# Fitting a nanobody to a patchwork of charge and backbone

This site on an NAD(P)-binding oxidoreductase from Actinomycetes poses a mixed chemical problem. Two aspartates lie near a small hydrophobic patch, exposed backbone and an arginine, so one binding face must accommodate both signs of charge without stranding polar groups.

The target sequence: MILAIRSMDAAKEAGVDRYVMVSYLRARAGHGVATDDPFYPYIESKKAADEHLRGSGLDYTILAPDVLSLDEPTGRIDRVIVPADRTTVPRADVAAVAAAVLTDPTTIGRTIGFRAGGTPIAEAIHG

The starting nanobody: EVQLVESGGGVVQPGGSLRLSCVASRIPSIRRTNAWYRQTPGNQRDWLATITGRGRTFYADSVKGRFTVSRDNAKNTVYLQMNSLRPEDTALYYCRDRTYDYWGQGTLVTVSS

In silico complex, binder last:
């Protein structure tokens, strides 16, 4: 959390306009994770970083994949709101999404939740 | 509750101009990314233009050079200036706040001789 906030502040001071951050699909308000759950600090840290970025004035995109996997990339995702069951997405596809959002202005100012799926990345993120 | 209200639609001849307005209420005072879309019956909403929180603007190729998006933060209003209108620009026009992901109700633009 503190390191992510410092990075956003440094980007602002350097005059960087475009900022892409990898968050987590399930790190949102009303996430339902109990305060004594071992993942609570991680979830709250991601949630806080997301909120800081939204208020920063940067031209941001928040990528919110579900659980990262080591599977081979497919180049295809599904956009999702938080599904009940945990899903996965290859980490190399998350990297491909990060590259793709840099060339699509419709992705600016958004949080994009996603998992492994059947839609080509460029099509899934556009809109 | 947050509301976006579009206005300024109407009937105009080919080659004419219109300015659409999108007034926002009850949105936090932070700078926002806003966008304009249009929709014809039976089709998905097509992205037209974005104005970012930093004020940068981006346009779909179909409207670049003819449409201009701008914002007045003091009035919480986003504008779409549409020039050199063509019959294929006939559509329901929507504004959208990308930060909170709200849509307006739409305003109809008809380009017809």
């Amino acid at each position: 959390m503190i390191l992510a906030i410092r990075s956003m502040d440094a980007a602002k001071e350097a005059g960087v306009d475009r900022y892409v951050m990898v968050s987590y699909l399930r790190a949102r308000a009303g996430h339902g994770v109990a305060t004594d759950d071992p993942f609570y600090p991680y979830i709250e840290s991601k949630k806080a970083a997301d909120e800081h970025l939204r208020g920063s004035g940067l031209d941001y995109t928040i990528l919110a994949p579900d659980v990262l996997s080591l599977d081979e990339p497919t180049g295809r995702i599904d956009r999702v709101i938080v599904p009940a069951d945990r899903t996965t997405v290859p980490r190399a596809d998350v990297a491909a999404v990060a590259a793709a959002v840099l060339t699509d202005p419709t992705t600016i100012g958004r949080t994009i939740g996603f998992r492994a799926g059947g839609t080509p990345i460029a099509e899934a993120i556009h809109g | 509750e947050v509301q976006l209200v579009e206005s300024g639609g109407g009937v105009v001849q080919p080659g004419g101009s219109l300015r659409l307005s999108c007034v926002a209420s009850r949105i936090p005072s932070i700078r926002r990314t806003n966008a304009w879309y249009r929709q014809t019956p039976g089709n998905q909403r097509d992205w037209l233009a974005t104005i970012t929180g930093r004020g940068r603007t981006f346009y779909a190729d179909s409207v670049k050079g003819r449409f201009t998006v701008s914002r007045d933060n003091a009035k919480n209003t986003v504008y779409l200036q549409m020039n050199s209108l063509r019959p294929e620009d006939t559509a329901l026009y929507y504004c959208r706040d990308r930060t909170y992901d709200y849509w307006g109700q739409g305003t109809l633009v008809t380009v017809s001789s």

All structures and effects here are computed, with each outcome resting on a model's assessment of the interface rather than a measurement. Numbering runs sequentially along each chain, not by an antibody scheme.

Initially, the binder's CDR2 loop presents Thr52, Arg54 and Arg56 to the target's acidic pair, Asp17 and Asp59. Binder Thr33, Trp47 and Phe58 cover the patch around target Pro105 and Ile108, while Arg98 in CDR3 sits beside target Arg110. Each mutant is made from, and compared with, the working design, the best one so far. Substitutions always refer to the binder.

## CDR2 and the acidic pair

R56E in CDR2 with T99W in CDR3 is expected to reduce affinity sharply. Binder Arg56 had a salt bridge to target Asp59, where glutamate would bring repulsion, and tryptophan adds bulk where Thr99 only grazed the target. The mutant has no reliable placement, so these explanations are inferences.

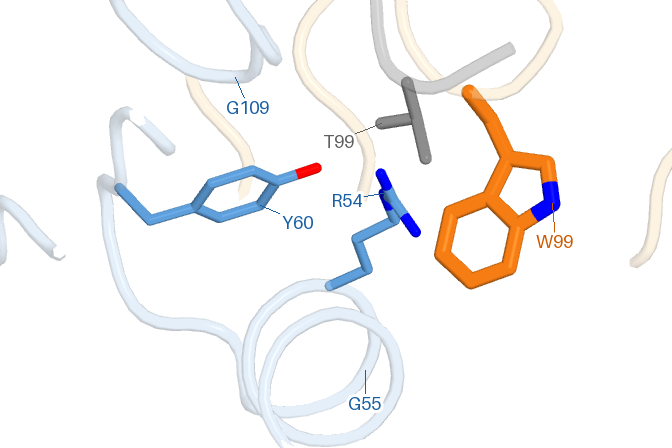
T99W is overlaid on the earlier pose, with the old side chain gray, the new one orange, and target Arg54, Tyr60 and Gly109 blue. Each close-up shows one of several predicted models, with close polar atoms joined by dashes; a bond that most other predictions lack is treated as absent in the text.

Pairing T52W with R56K also greatly reduces predicted affinity. Lysine keeps the charge, but tryptophan removes the small hydroxyl through which binder Thr52 bonded to target Asp59. Crowding is plausible, though no dependable complex emerges to show it.

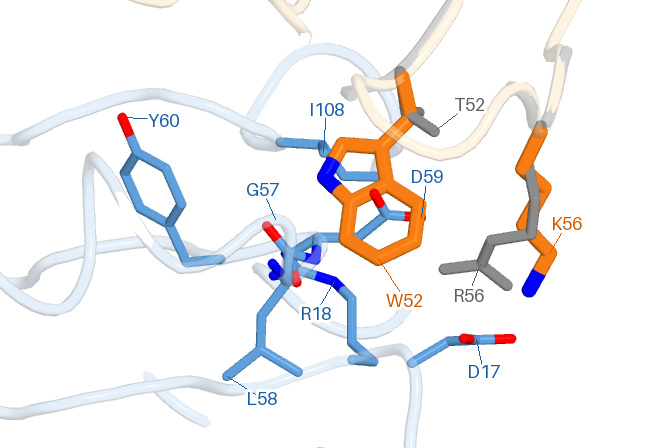
T52W and R56K are overlaid on the earlier pose near target Asp17, Asp59 and Ile108.

T33V in CDR1 and R98Y in CDR3 are expected to reduce affinity. Valine keeps the contact with target Gly109 but loses Ile108. Tyrosine still rests against target Arg110, yet lacks the old arginine's hydrogen bonds to the backbone of Thr106 and Gly127, which may outweigh any relief of repulsion.

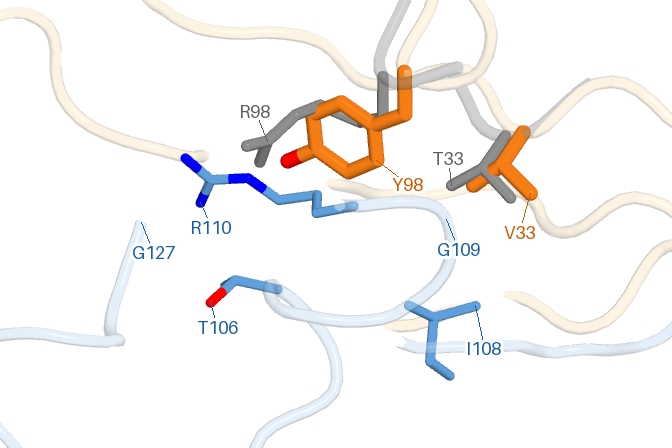
R98Y and T33V appear with target Thr106, Ile108, Arg110 and Gly127.

Predicted affinity falls steeply with T50I, T52N and R56L, all in CDR2. Binder Thr50 hardly reached target Pro105, but the other two positions engaged Asp59, and leucine cannot replace a salt bridge. The new contacts are too uncertain to read.

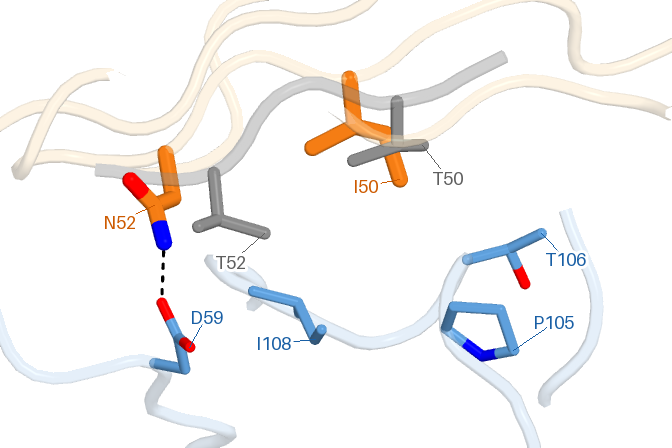
T52N and T50I are shown beside target Asp59, Pro105 and Ile108.

## Both flanks of the site

The combination R54I, R98E and T99S is expected to reduce affinity. In a shifted pose, binder Glu98 forms salt bridges with target Arg79 and Arg110, and the serine bonds to target Tyr60. However, CDR2 loses its salt bridge to target Asp17 and its hydrogen bonds to Asp59. Gains on one flank apparently fail to cover losses on the other.

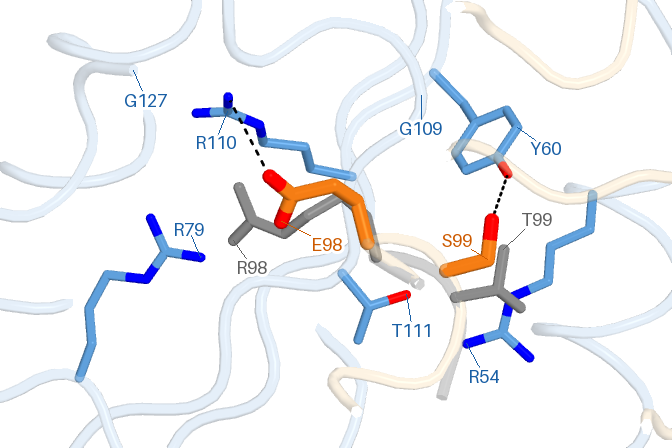
R98E and T99S appear near target Tyr60, Arg79 and Arg110, with the old binder overlaid on the new pose.

A large reduction in affinity is predicted for T50L, T52R and R56E. Arginine at 52 might seem a good partner for target Asp59, but it replaces a compact hydrogen bond donor just as position 56 reverses charge. The model cannot settle on a binding geometry.

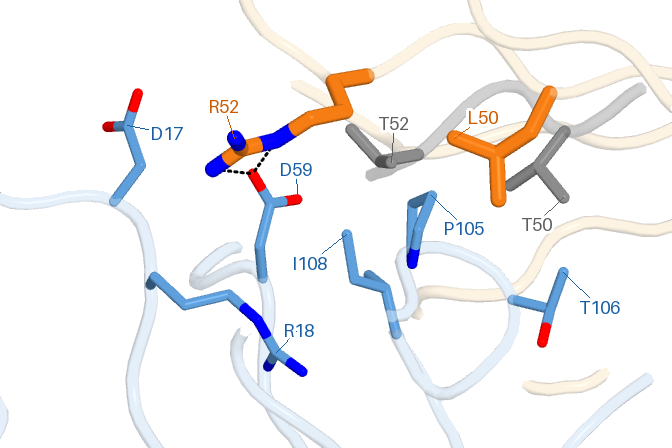
T52R and T50L are drawn with target Asp17, Asp59 and Pro105.

T33V, R54E and T99L together reduce expected affinity. Binder Glu54 touches target Gly57, giving up the arginine's contacts with both aspartates, as its charge would suggest. Valine again loses target Ile108. Leucine's packing against the target's own Arg54, and a new bridge from binder Arg56 to target Asp17, seem insufficient compensation.

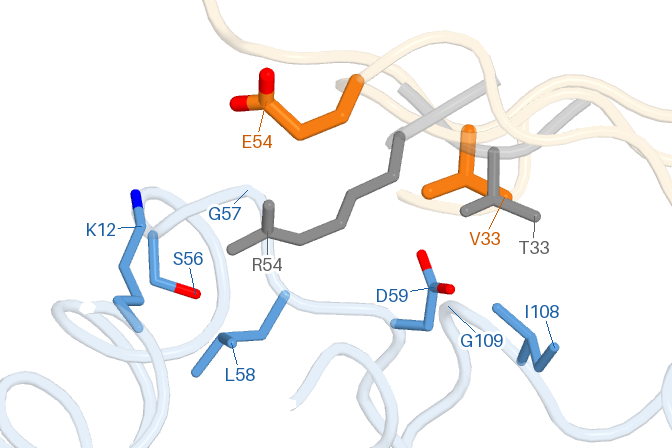
R54E and T33V are shown with target Gly57, Asp59 and Ile108.

With R56Y, F58D and T99I, affinity is expected to drop sharply. The salt-bridging arginine goes, and a carboxylate replaces the ring that covered target Pro105 and Ile108. Both changes look costly, although there is no trustworthy pose to check.

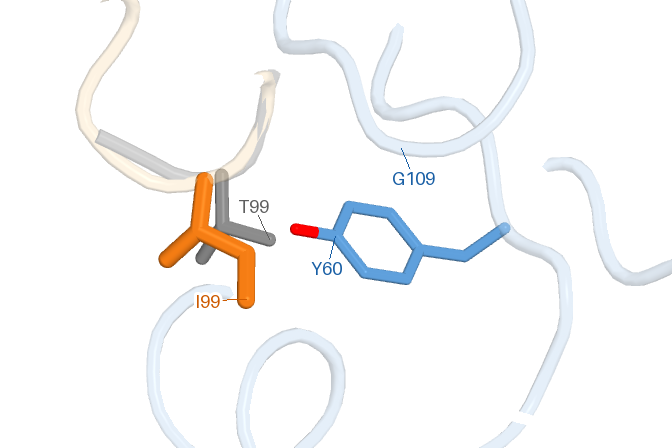
T99I is overlaid on the earlier pose beside target Tyr60 and Gly109.

T52I plus R56Y is expected to reduce affinity. Isoleucine retains the hydrophobic contact with target Ile108, while tyrosine finds no lasting partner. Neither holds target Asp59, which may be why the binder shifts and its Trp47 leaves target Pro105.

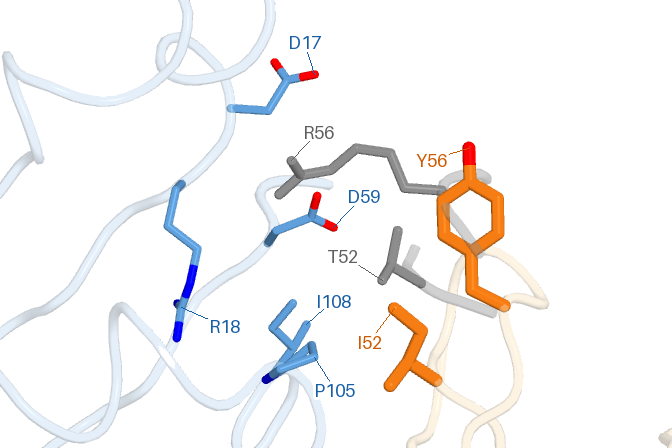
T52I and R56Y appear near target Asp17, Asp59 and Ile108.

R54Y, R98I and T99I greatly reduce modelled affinity. These less polar residues replace arginines that reached the acidic pair on one flank and target backbone on the other. Losing both attachments may explain why no clear docking arrangement remains.

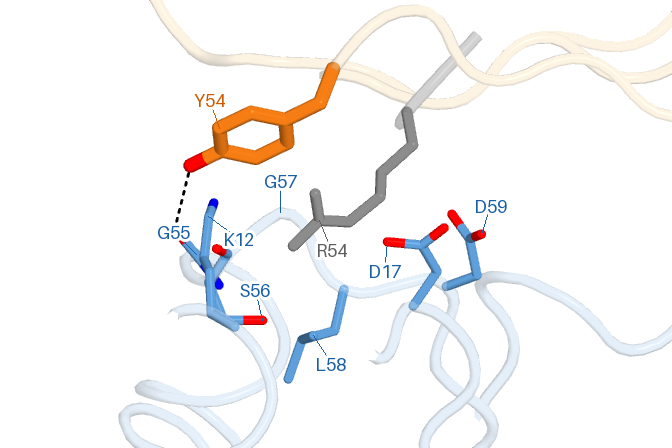
R54Y is shown among target Asp17, Gly57 and Asp59.

## Around the target's Ile108 and Arg110

I30Y in CDR1 with R98N in CDR3 is expected to enhance affinity, and this mutant becomes the working design. Asparagine trades the old hydrogen bonds for one to the backbone of target Ile108, and lies against Gly109 and Arg110. A neutral amide plausibly suits this positive neighbourhood, although binder Arg96 now approaches that same arginine. Binder Tyr30 has no consistent contact, but its contribution cannot be separated.

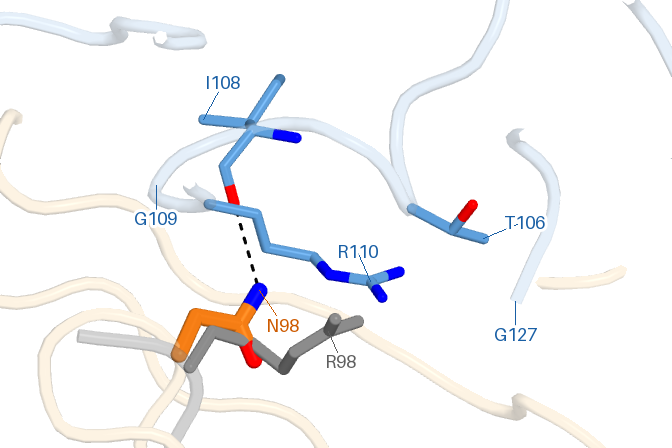
R98N is drawn with target Ile108, Gly109 and Arg110.

Adding T50E, G53D and R96G is expected to reduce affinity severely. Glycine removes both repulsion and packing at target Arg110. The new carboxylates would lie near the target's hydrophobic Pro105 and acidic Asp59, probably poor surroundings, but the complex is not reliably modelled.

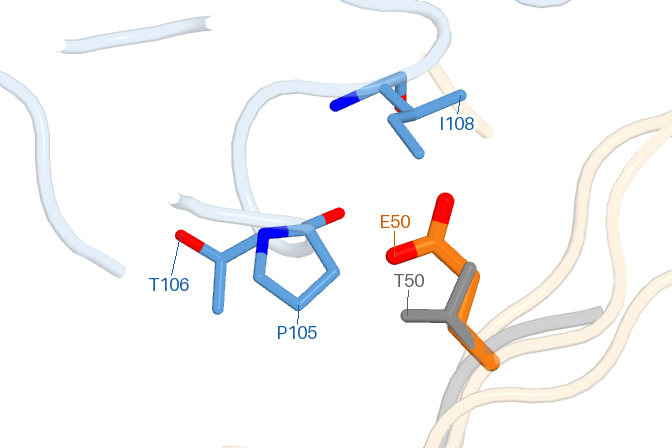
T50E is overlaid on the earlier pose near target Pro105, Thr106 and Ile108.

T50I, T52M and R96Q likewise bring a large predicted loss of affinity. Methionine leaves target Asp59 for Tyr60, Ile108 and Gly109, while the isoleucine and glutamine make only glancing contact. The binder moves and its Arg54 loses the bridge to target Asp17, suggesting that extra packing is a poor exchange for these polar links.

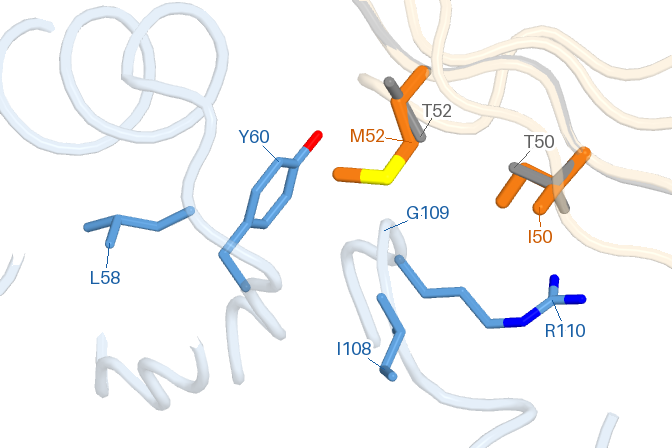
T52M and T50I appear near target Tyr60, Ile108 and Arg110, with the old binder overlaid on the new pose.

## The CDR2 tip

R54T with F58L is expected to reduce affinity. Threonine can hydrogen bond to target Asp59, but the salt bridge to Asp17 disappears. Leucine touches target Pro105, whereas the larger phenylalanine also reached Ile108.

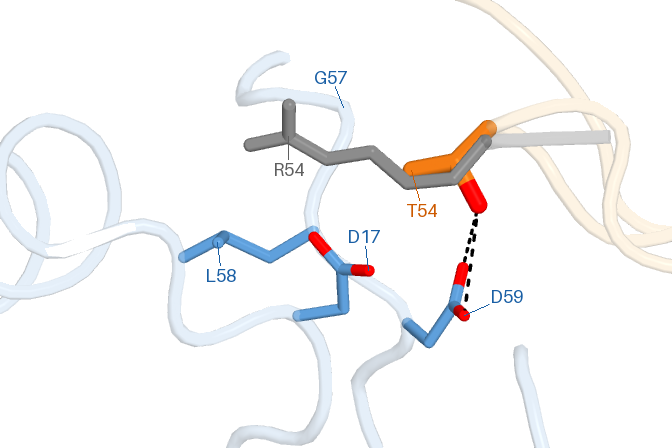
R54T is shown with target Asp17, Gly57 and Asp59.

S29K, G53A and R54K enhance predicted affinity, and all three carry forward. Binder Lys54 preserves the bridge to target Asp17 and lies along Gly57, Leu58 and Asp59. Alanine adds a methyl group and settles against target Gly57, while binder Lys29 in CDR1 finds no regular partner. Closer packing with the charge retained is a reasonable explanation.

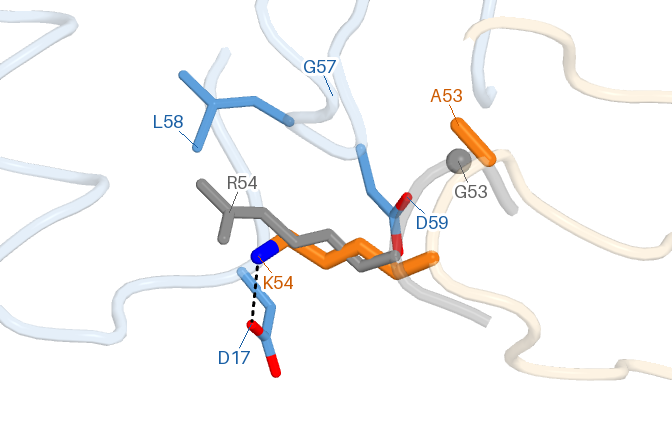
R54K and G53A appear beside target Asp17, Gly57, Leu58 and Asp59.

Affinity is expected to fall sharply with T52H, A53T and T99N. Histidine still bonds to target Asp59, threonine bonds to the backbone of Gly57, and asparagine keeps a backbone link to Gly109. Binder Lys54 and Trp47 lose some packing, perhaps because the bulkier loop sits less well, but the contacts do not fully explain so large a drop.

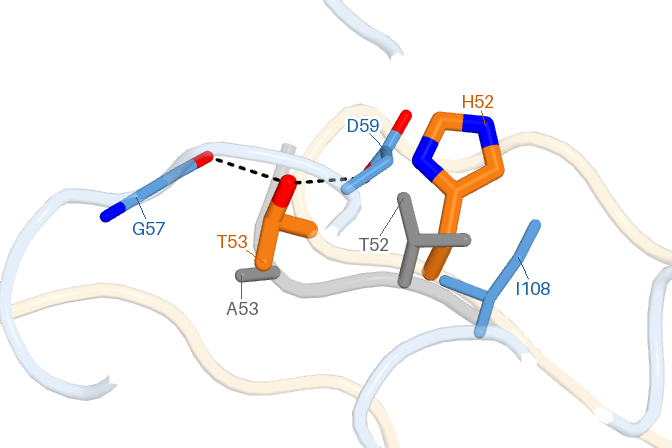
T52H and A53T are drawn with target Gly57, Asp59 and Ile108.

## CDR1 and the surrounding contacts

R31P, F58L and R96V are expected to enhance affinity and join the working design. Proline packs against target Gly55, where the old arginine had only brushed the neighbouring target Arg54. Valine removes a positive charge beside target Arg110, which gains a salt bridge to binder Asp101. These gains may outweigh leucine's weaker packing and the loss of binder Thr52's hydrogen bond, though no substitution is tested alone.

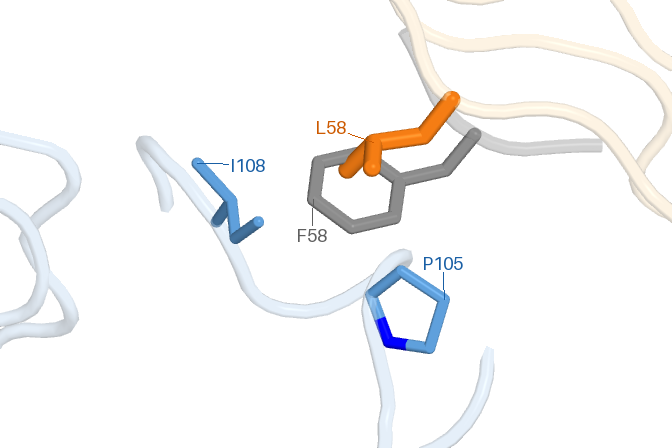
F58L is shown beside target Pro105 and Ile108.

The mutant carrying T33R, R56Y and T99A has reduced predicted affinity. It adopts a different pose, in which binder Arg33 bonds to the backbone of target Thr106 and Gly127 but sits close to positive Arg110. Alanine makes new backbone bonds, while tyrosine forfeits the salt bridge to target Asp59. Poorer charge matching may be responsible.

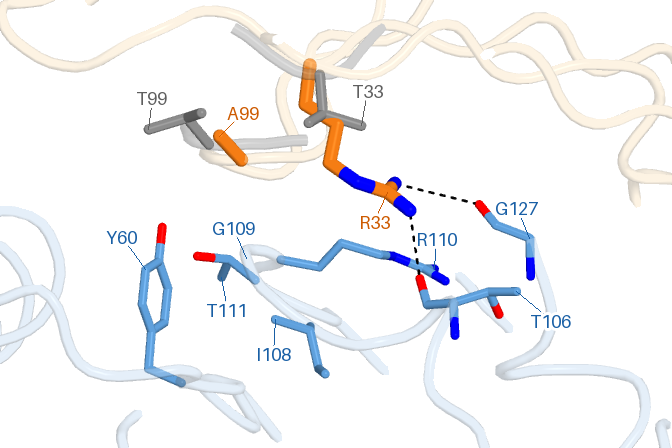
T33R and T99A appear near target Thr106, Arg110, Thr111 and Gly127, with the old binder overlaid on the new pose.

## The whole interface

The best design carries S29K, I30Y, R31P, G53A, R54K, F58L, R96V and R98N. Its interface is modelled with confidence, and its expected affinity is far above that of the starting nanobody.

Its sequence: EVQLVESGGGVVQPGGSLRLSCVASRIPKYPRTNAWYRQTPGNQRDWLATITAKGRTLYADSVKGRFTVSRDNAKNTVYLQMNSLRPEDTALYYCVDNTYDYWGQGTLVTVSS

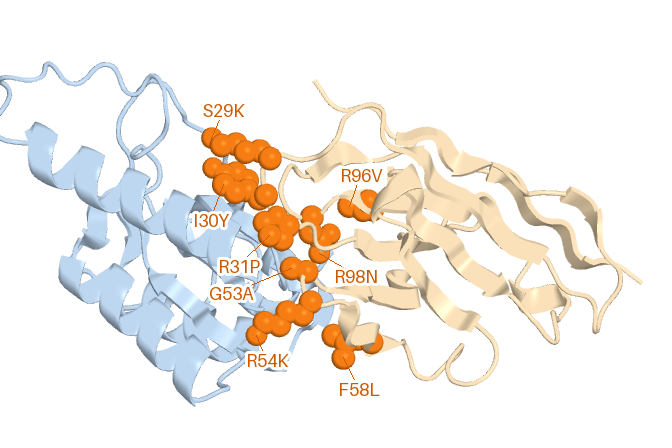
The final complex shows the target in pale blue and the binder in pale orange, with side chains that differ from the start as orange spheres.

At the acidic pair, the predictions favor positive binder residues: Lys54 for target Asp17 and Arg56 for target Asp59, supported by compact Thr52 and Ala53 in the same loop. Around target Arg110, they favor a neutral hydrogen bonder at binder position 98, an uncharged valine at 96 and a carboxylate at 101. Binder Trp47 and Thr33 cover the hydrophobic patch, Thr99 pairs with target backbone, and Tyr30, Pro31 and Tyr37 add packing at the edges.

The predictions disfavor acidic residues in CDR2, larger side chains at 52, and loss of positive charge at 54 or 56. Because every mutant combines substitutions, these are patterns rather than isolated effects. Across them, new contacts elsewhere do not appear to make up for losing hold of the acidic pair.